# Side-chain substitutions in a minibinder against adenosylcobinamide kinase

The target was adenosylcobinamide kinase from Eubacteriales: MKLIIGGAFSGKEIYAEDHLSVLPIDCTPEEALKAPAISNLQNILRTLLERDENTDTFIEQLIEQNPNAVVICDEIGMGVVPLDPLERQWREATGRACCALAKSAETVIRVVCGIPVILKG

The starting design was a helical minibinder of 81 residues: SGPREARLRAILLQIYNIFMEASELARQQPGFDPKKVERNFVEYVMHNYGYSEAEAYEIHRLAGQAKDFEDFERLYKRRFN

Computed backbone of the complex, before any changes:
Amino acid sequence: MKLIIGGAFSGKEIYAEDHLSVLPIDCTPEEALKAPAISNLQNILRTLLERDENTDTFIEQLIEQNPNAVVICDEIGMGVVPLDPLERQWREATGRACCALAKSAETVIRVVCGIPVILKG
Amino acid sequence: SGPREARLRAILLQIYNIFMEASELARQQPGFDPKKVERNFVEYVMHNYGYSEAEAYEIHRLAGQAKDFEDFERLYKRRFN
Repeated sequence: MKLIIGGAFSGKEIYAEDHLSVLPIDCTPEEALKAPAISNLQNILRTLLERDENTDTFIEQLIEQNPNAVVICDEIGMGVVPLDPLERQWREATGRACCALAKSAETVIRVVCGIPVILKG
Repeated sequence: SGPREARLRAILLQIYNIFMEASELARQQPGFDPKKVERNFVEYVMHNYGYSEAEAYEIHRLAGQAKDFEDFERLYKRRFN
């Protein structure tokens, strides 16, 4: 598994296309379990939370069932803590997901204004 | 003061931190084109916070002038009122 993180519009998808030769797609939670490249993991997690489904269990399934995926996730949670409980849950779930994926991934890359930084591998 | 001002300050802190991080990474990796790094910063600011292209380039210039975050916040408020 390769994990690519960074702010929205930081160039994560461009990195995947140019250096990994994959075309990331927007996936439903179900599609992500089989997709070779997933563009918006944070949106998948939001969908699960809106369904009242467990995001940690989904991440365990993703690691087990799709161990070679390229996973792209926006970094979320800088700034003022949201008052909306769903936004707080989403922010926390995304952070836990990225931590879990980073432990399992062979490669972790952070993209900052188009500059890739290899954090692992 | 108030929620609106606190939100602006949080946005400006995020913007300034991204500018500083990109500047440090570009310095560590001198093969990167400074104009492309600037363009990527501008697009990040436009898309994430709704600034116009002209405003985002001005924000980039002010961040480069600033000595620290408080200086950036002061420069921003003077320019954008």

The site on the target centered on two strands carrying Arg110, Val112, Ile115, Pro116 and Val117, linked by a loop at Cys113 and Gly114. In the starting design, binder helix 1 laid Ala22 and Leu25 on this largely nonpolar surface, while its Glu21 formed a salt bridge with target Arg110. Binder Phe32, in the following loop, and Val37, Asn40 and Phe41, in helix 2, met the same patch. Further along, helix 2 reached a target loop containing Ala8 and Phe9.

Effects on binding were judged by modelling the interface, so all structures and outcomes were computed rather than measured. Each trial altered the working design, the highest-ranked sequence up to that point, and was compared with it.

Trial 1. Ala10Leu + Leu25Phe + Phe32Tyr was predicted to bind far worse than the starting design. In helix 1, Ala10 had only grazed target Val80, but Leu25 had nestled among target Val112, Ile115 and Val117. Loop residue Phe32 had covered target Ile115 and Pro116. The variant could not be placed reliably on the target. A rigid ring at position 25 may have fitted poorly where leucine sat, though any of the substitutions could have contributed.

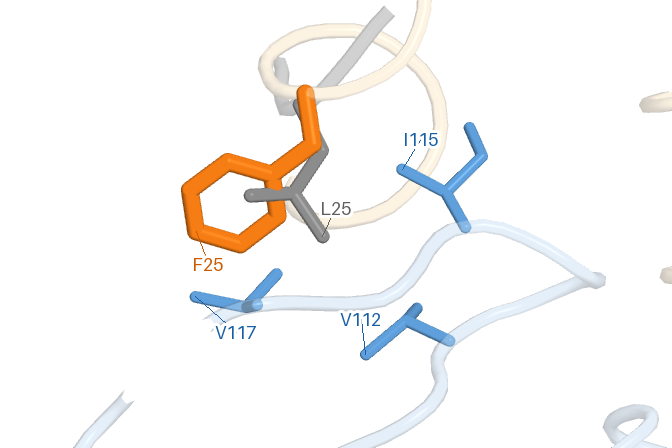
Leu25Phe is shown with target Val112, Ile115 and Val117, the old side chain in gray, the new one in orange and the target residues in blue. Each close-up shows one of several predicted models, with close polar atoms joined by dashes; a bond that most other predictions lack is treated as absent in the text.

Trial 2. His47Gly ranked higher and became the working design. The histidine, in helix 2, had leaned on target Phe9, which glycine hardly reached. Elsewhere, binder loop residue Gln29 gained a hydrogen bond to the backbone of target Pro116. Removing a bulky side chain may have let the binder settle differently, trading a local contact for a distant one.

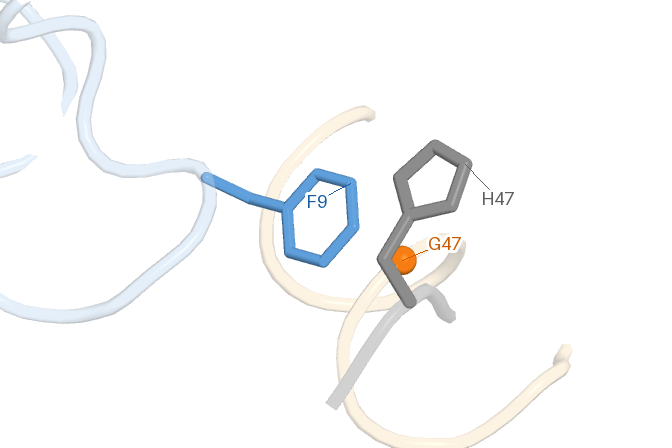
His47Gly is shown beside target Phe9.

Trial 3. The calculation disfavored Val37Phe. Valine in helix 2 had rested against target Ile115, whereas phenylalanine found no lasting partner on the target. Binder Tyr44 picked up a contact with target Cys113, but the hydrogen bond from binder Gln29 disappeared. The ring was probably too bulky for this spot and shifted the binder, so valine stayed.

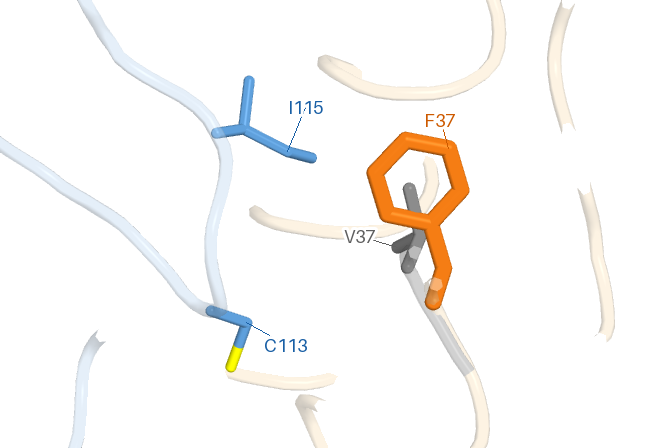
Val37Phe is shown with target Cys113 and Ile115.

Trial 4. Ile18Glu + Phe41Ala ranked far lower. Ile18 in helix 1 had brushed target Val112 and Cys113, and Phe41 in helix 2 had pressed against that cysteine. No dependable arrangement of the complex emerged afterward. A charge beside a nonpolar patch and the loss of a large hydrophobic side chain were both plausible causes, which this trial could not separate.

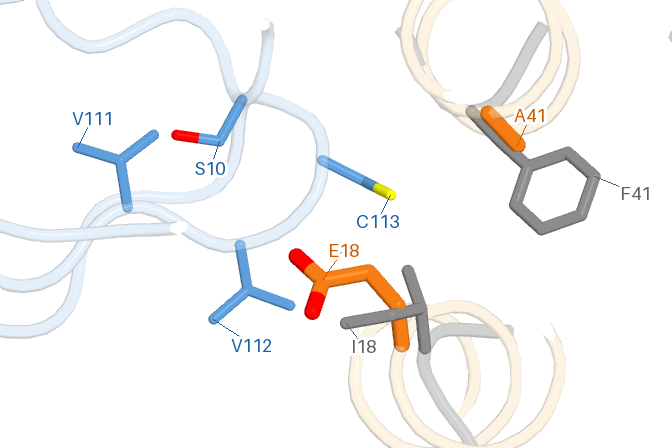
Ile18Glu + Phe41Ala is shown with target Ser10, Val111, Val112 and Cys113.

Trial 5. With Ala26Val + Asn40Val + Asn48Val, the binder was predicted to bind worse. The helix 2 asparagines had made hydrogen bonds to the target backbone, Asn40 at Cys113 and Asn48 at Ala8. The valines touched target Cys113 and Phe9, respectively, but their side chains could not form such bonds, and the bond from binder Gln29 was lost too. Position 26 in helix 1 stayed at the fringe of target Ile115. Nonpolar contact apparently did not repay the missing hydrogen bonds.

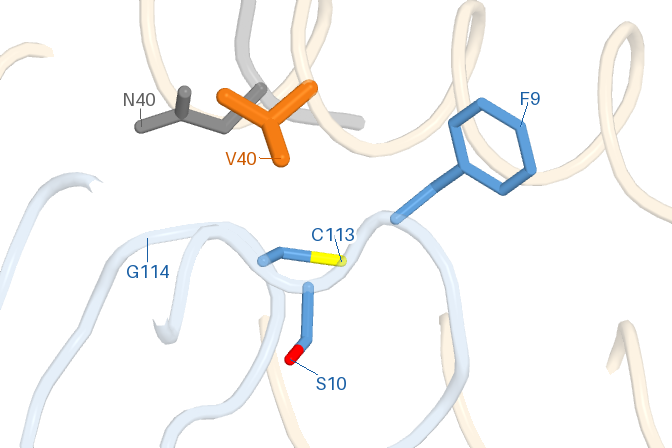
Asn40Val is shown with target Phe9, Ser10, Cys113 and Gly114.

Trial 6. Glu21Ala + Ala22Ile + Gln29Met was strongly disfavored by the calculation. It removed both the helix 1 carboxylate that paired with target Arg110 and the loop amide that bonded to target Pro116. It also added bulk where Ala22 already lay against target Cys113. Each change could have hurt, and the resulting complex was too uncertain to show which mattered most.

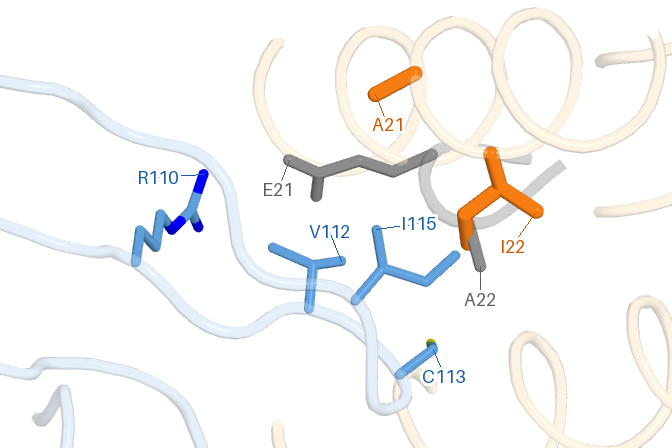
Glu21Ala + Ala22Ile is shown with target Arg110, Val112, Cys113 and Ile115.

Trial 7. Ala26Val + Phe32Met + Gly47Phe was predicted to bind much worse. Ala26 and Gly47 had made only glancing contact with target Ile115 and Phe9, respectively, while Phe32 had lain across target Ile115 and Pro116. The new contacts could not be established. Returning a ring to position 47 may have undone the benefit of glycine, although that substitution was not tested alone.

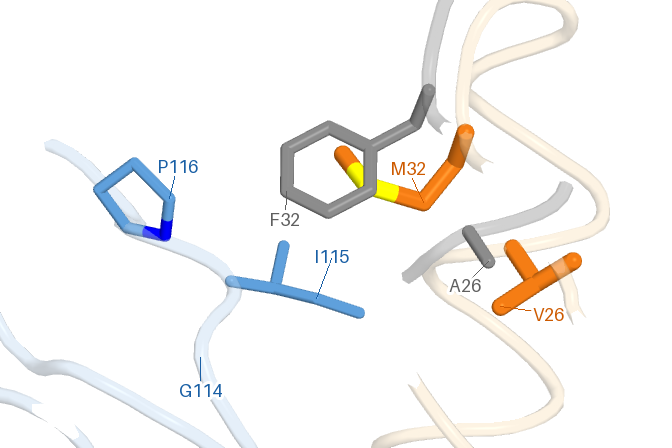
Ala26Val + Phe32Met is shown with target Gly114, Ile115 and Pro116.

Trial 8. Leu25Ile + Val37Met + Asn48Arg ranked far below the working design. Binder Leu25 and Val37 had both met target Ile115, and Asn48 had bonded to the backbone of target Ala8. Without a trustworthy model of the variant complex, the cause remained open. Even leucine to isoleucine can matter, since it moves the side-chain branch closer to the helix backbone.

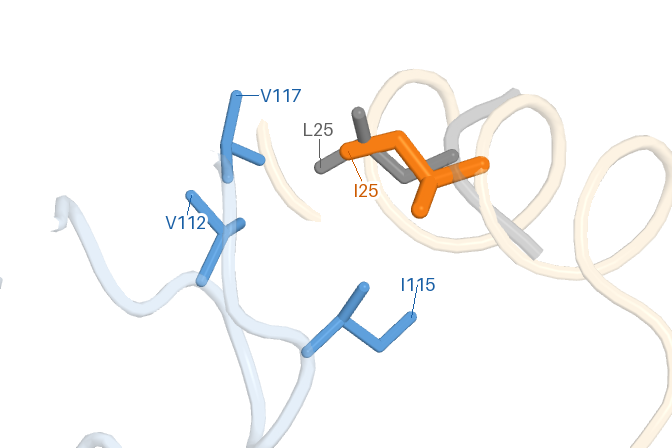
Leu25Ile is shown with target Val112, Ile115 and Val117.

Trial 9. The calculation heavily disfavored Gln29Arg + Asn48Trp. Both original amides, one in the loop and one in helix 2, had made hydrogen bonds to the target backbone, at Pro116 and Ala8. The variant had no well-defined position on the target. Arginine and tryptophan can donate hydrogen bonds, but their size and geometry may have prevented them from making these particular ones.

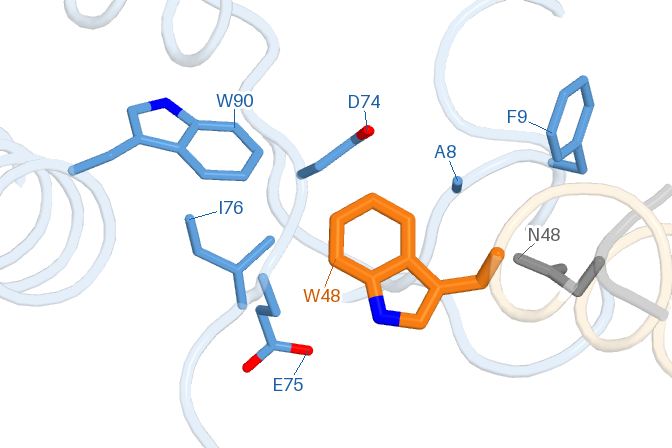
Asn48Trp is shown with target Ala8, Phe9, Asp74, Glu75, Ile76 and Trp90.

Trial 10. Phe32Tyr left the ranking essentially unchanged and was not kept. Tyrosine covered target Ile115 and Pro116 as phenylalanine had, so this loop position seemed indifferent to the added hydroxyl. That suggested the large drop in trial 1 involved Ala10Leu, Leu25Phe or both.

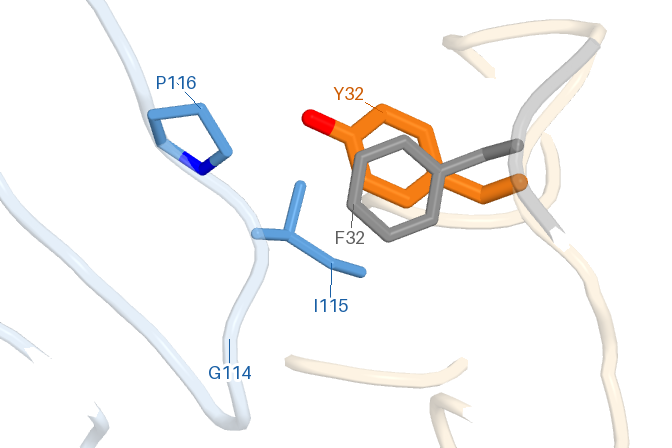
Phe32Tyr is shown with target Gly114, Ile115 and Pro116.

Trial 11. Phe32Gln + Tyr44Ala was predicted to bind better, and both substitutions joined Gly47 in the working design. Gln32 kept the loop's contact with target Ile115 but gave up Pro116. In helix 2, Tyr44 had by now only skimmed target Ala8 and Phe9, whereas alanine sat against Phe9. The smaller residue may have allowed a closer approach to that target loop, but neither substitution could be credited separately.

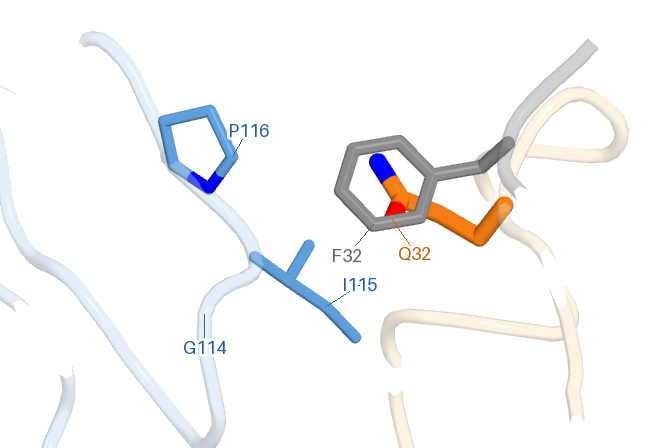
Phe32Gln is shown with target Gly114, Ile115 and Pro116.

Trial 12. Gln14Asn + Val37Leu + Glu43Arg ranked about level with the working design, which was retained. Shortening residue 14 in helix 1 reduced its hydrogen bond with the backbone of target Met78 to a faint touch. In helix 2, Leu37 preserved the contact with target Ile115, and residue 43 remained marginal to target Phe9 despite its reversed charge. The Met78 bond thus seemed dispensable, unless another substitution offset its loss.

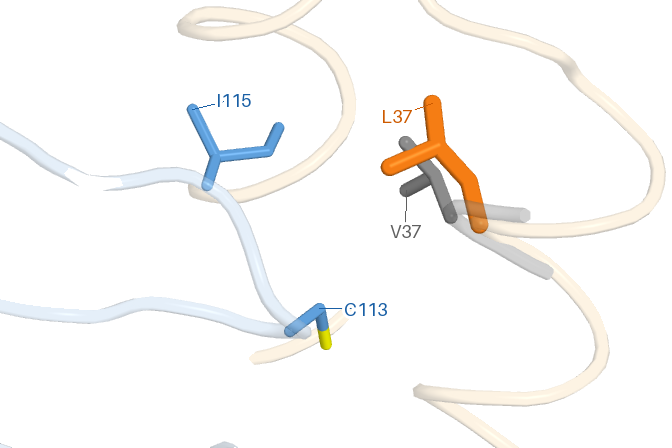
Val37Leu is shown with target Cys113 and Ile115.

Trial 13. The calculation favored Ile18Leu, which was carried forward. Isoleucine in helix 1 had scarcely reached target Cys113, while leucine fitted against it. Because the two residues share a size and a nonpolar character, the gain probably came from shape, perhaps helped by leucine's greater preference for helices. A nonpolar contact here was also consistent with the poor result of the variant containing Glu18 in trial 4.

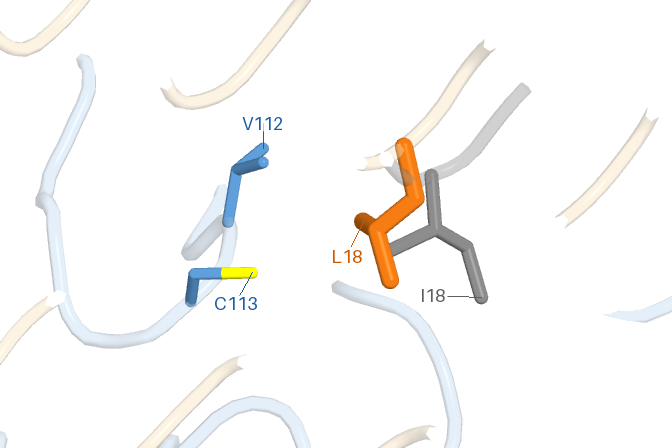
Ile18Leu is shown with target Val112 and Cys113.

Trial 14. Ala26Trp + Gln29Met ranked lower. For all its size, tryptophan in helix 1 made no more than the light contact with target Ile115 that alanine had. Met29 in the loop lay against Ile115 but could not replace glutamine's hydrogen bond to the backbone of target Pro116. That loss was a likely cause, though a cost from tryptophan could not be excluded.

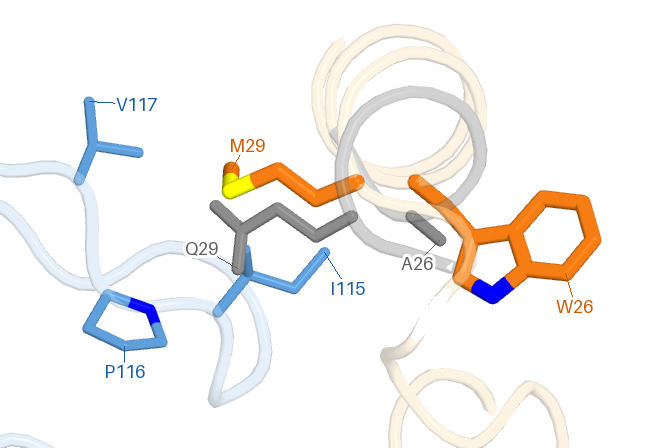
Ala26Trp + Gln29Met is shown with target Ile115, Pro116 and Val117.

Trial 15. Predicted binding worsened with Leu25Gln + Gln32Phe. Phenylalanine restored the loop's contact with target Pro116, but Gln25 in helix 1 lost target Val112 while still meeting Ile115 and Val117. A polar amide probably suited this hydrophobic cluster less well than leucine. Reversing part of trial 11 may also have contributed.

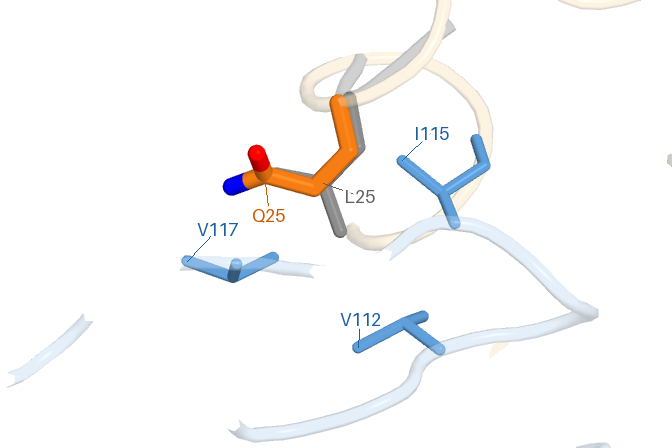
Leu25Gln is shown with target Val112, Ile115 and Val117.

Trial 16. Gln29Glu was disfavored by the calculation. The loop's hydrogen bond to target Pro116 vanished, leaving only a slight touch on target Ile115. A proline backbone offers a carbonyl oxygen but no NH, so its partner must be a donor. Glutamate has nearly the shape of glutamine but cannot donate when charged, which pointed to the amide as the useful feature.

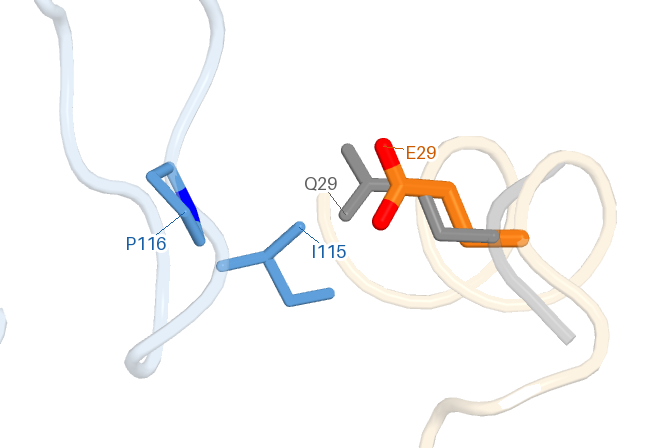
Gln29Glu is shown with target Ile115 and Pro116.

Trial 17. Asn48Met was predicted to bind worse. This helix 2 position exchanged its hydrogen bond to the backbone of target Ala8 for nonpolar contact with target Phe9. Valine had made the same exchange in trial 5. Seen here in isolation, it suggested that the hydrogen bond was worth more than contact with the ring.

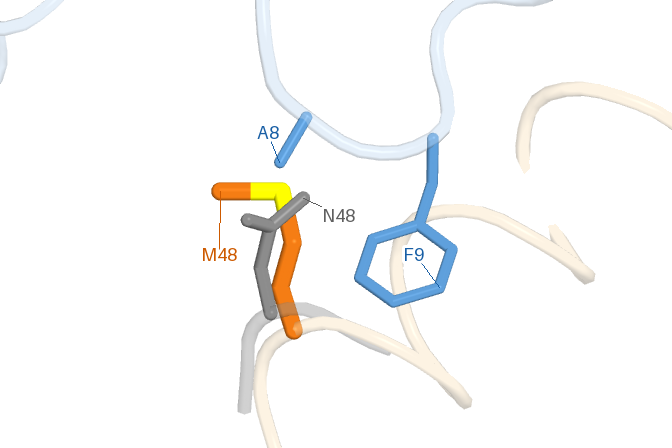
Asn48Met is shown with target Ala8 and Phe9.

Trial 18. Ala26Leu + Glu43Ile + Glu73Tyr ranked higher and was adopted. Residue 26 in helix 1 still only brushed target Ile115, and residue 43 in helix 2 did the same with target Phe9. Residue 73 in helix 4 had no persistent target contact before or after. The contacts did not explain this gain.

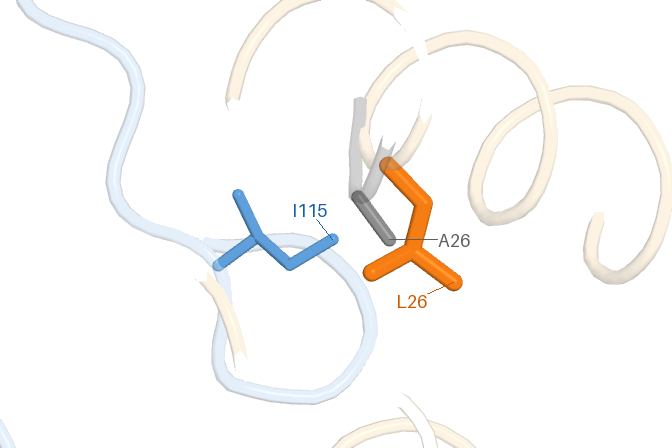
Ala26Leu is shown beside target Ile115.

The best design overall carried Ile18Leu + Ala26Leu + Phe32Gln + Glu43Ile + Tyr44Ala + His47Gly + Glu73Tyr. It was predicted to bind far better than the starting design, and its interface was modelled with confidence.

Its sequence was: SGPREARLRAILLQIYNLFMEASELLRQQPGQDPKKVERNFVIAVMGNYGYSEAEAYEIHRLAGQAKDFEDFYRLYKRRFN

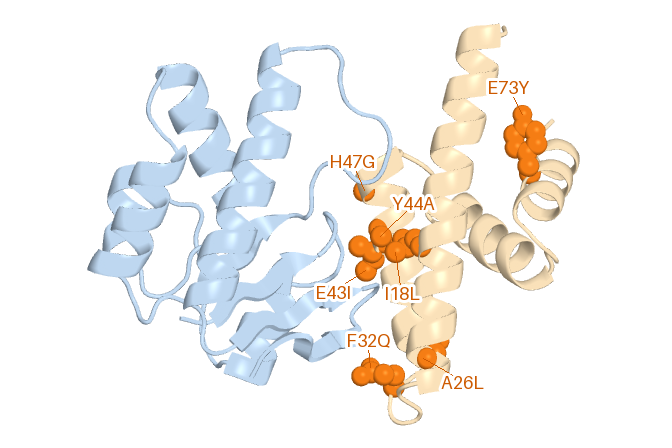
The whole final complex is shown with the target in pale blue, the binder in pale orange and the side chains that differ from the start as orange spheres.

Against this target, the predictions favored closely fitting nonpolar side chains over the two strands and their connecting loop. Binder Leu18, Ala22 and Phe41 gathered around target Cys113, Leu25 spanned target Val112, Ile115 and Val117, and Val37 met target Ile115. Position 37 appeared to accept leucine, and position 32 did not require an aromatic ring. Near target Phe9, small residues were favored: glycine at 47 and, less certainly, alanine at 44.

The favored polar groups had specific partners. The amides of binder Gln29, Asn40 and Asn48 bonded to the target backbone at Pro116, Cys113 and Ala8, respectively, and Glu21 paired with target Arg110. Single substitutions supported keeping Gln29 and Asn48, whereas Glu21 and Asn40 were changed only in combinations. The predictions argued against trading those amides for hydrophobic contact, placing an acid at 29 or putting phenylalanine at 37. On the weaker evidence of combined substitutions, they also discouraged a charge at 18, added bulk at 22, and replacing Leu25 or Phe41.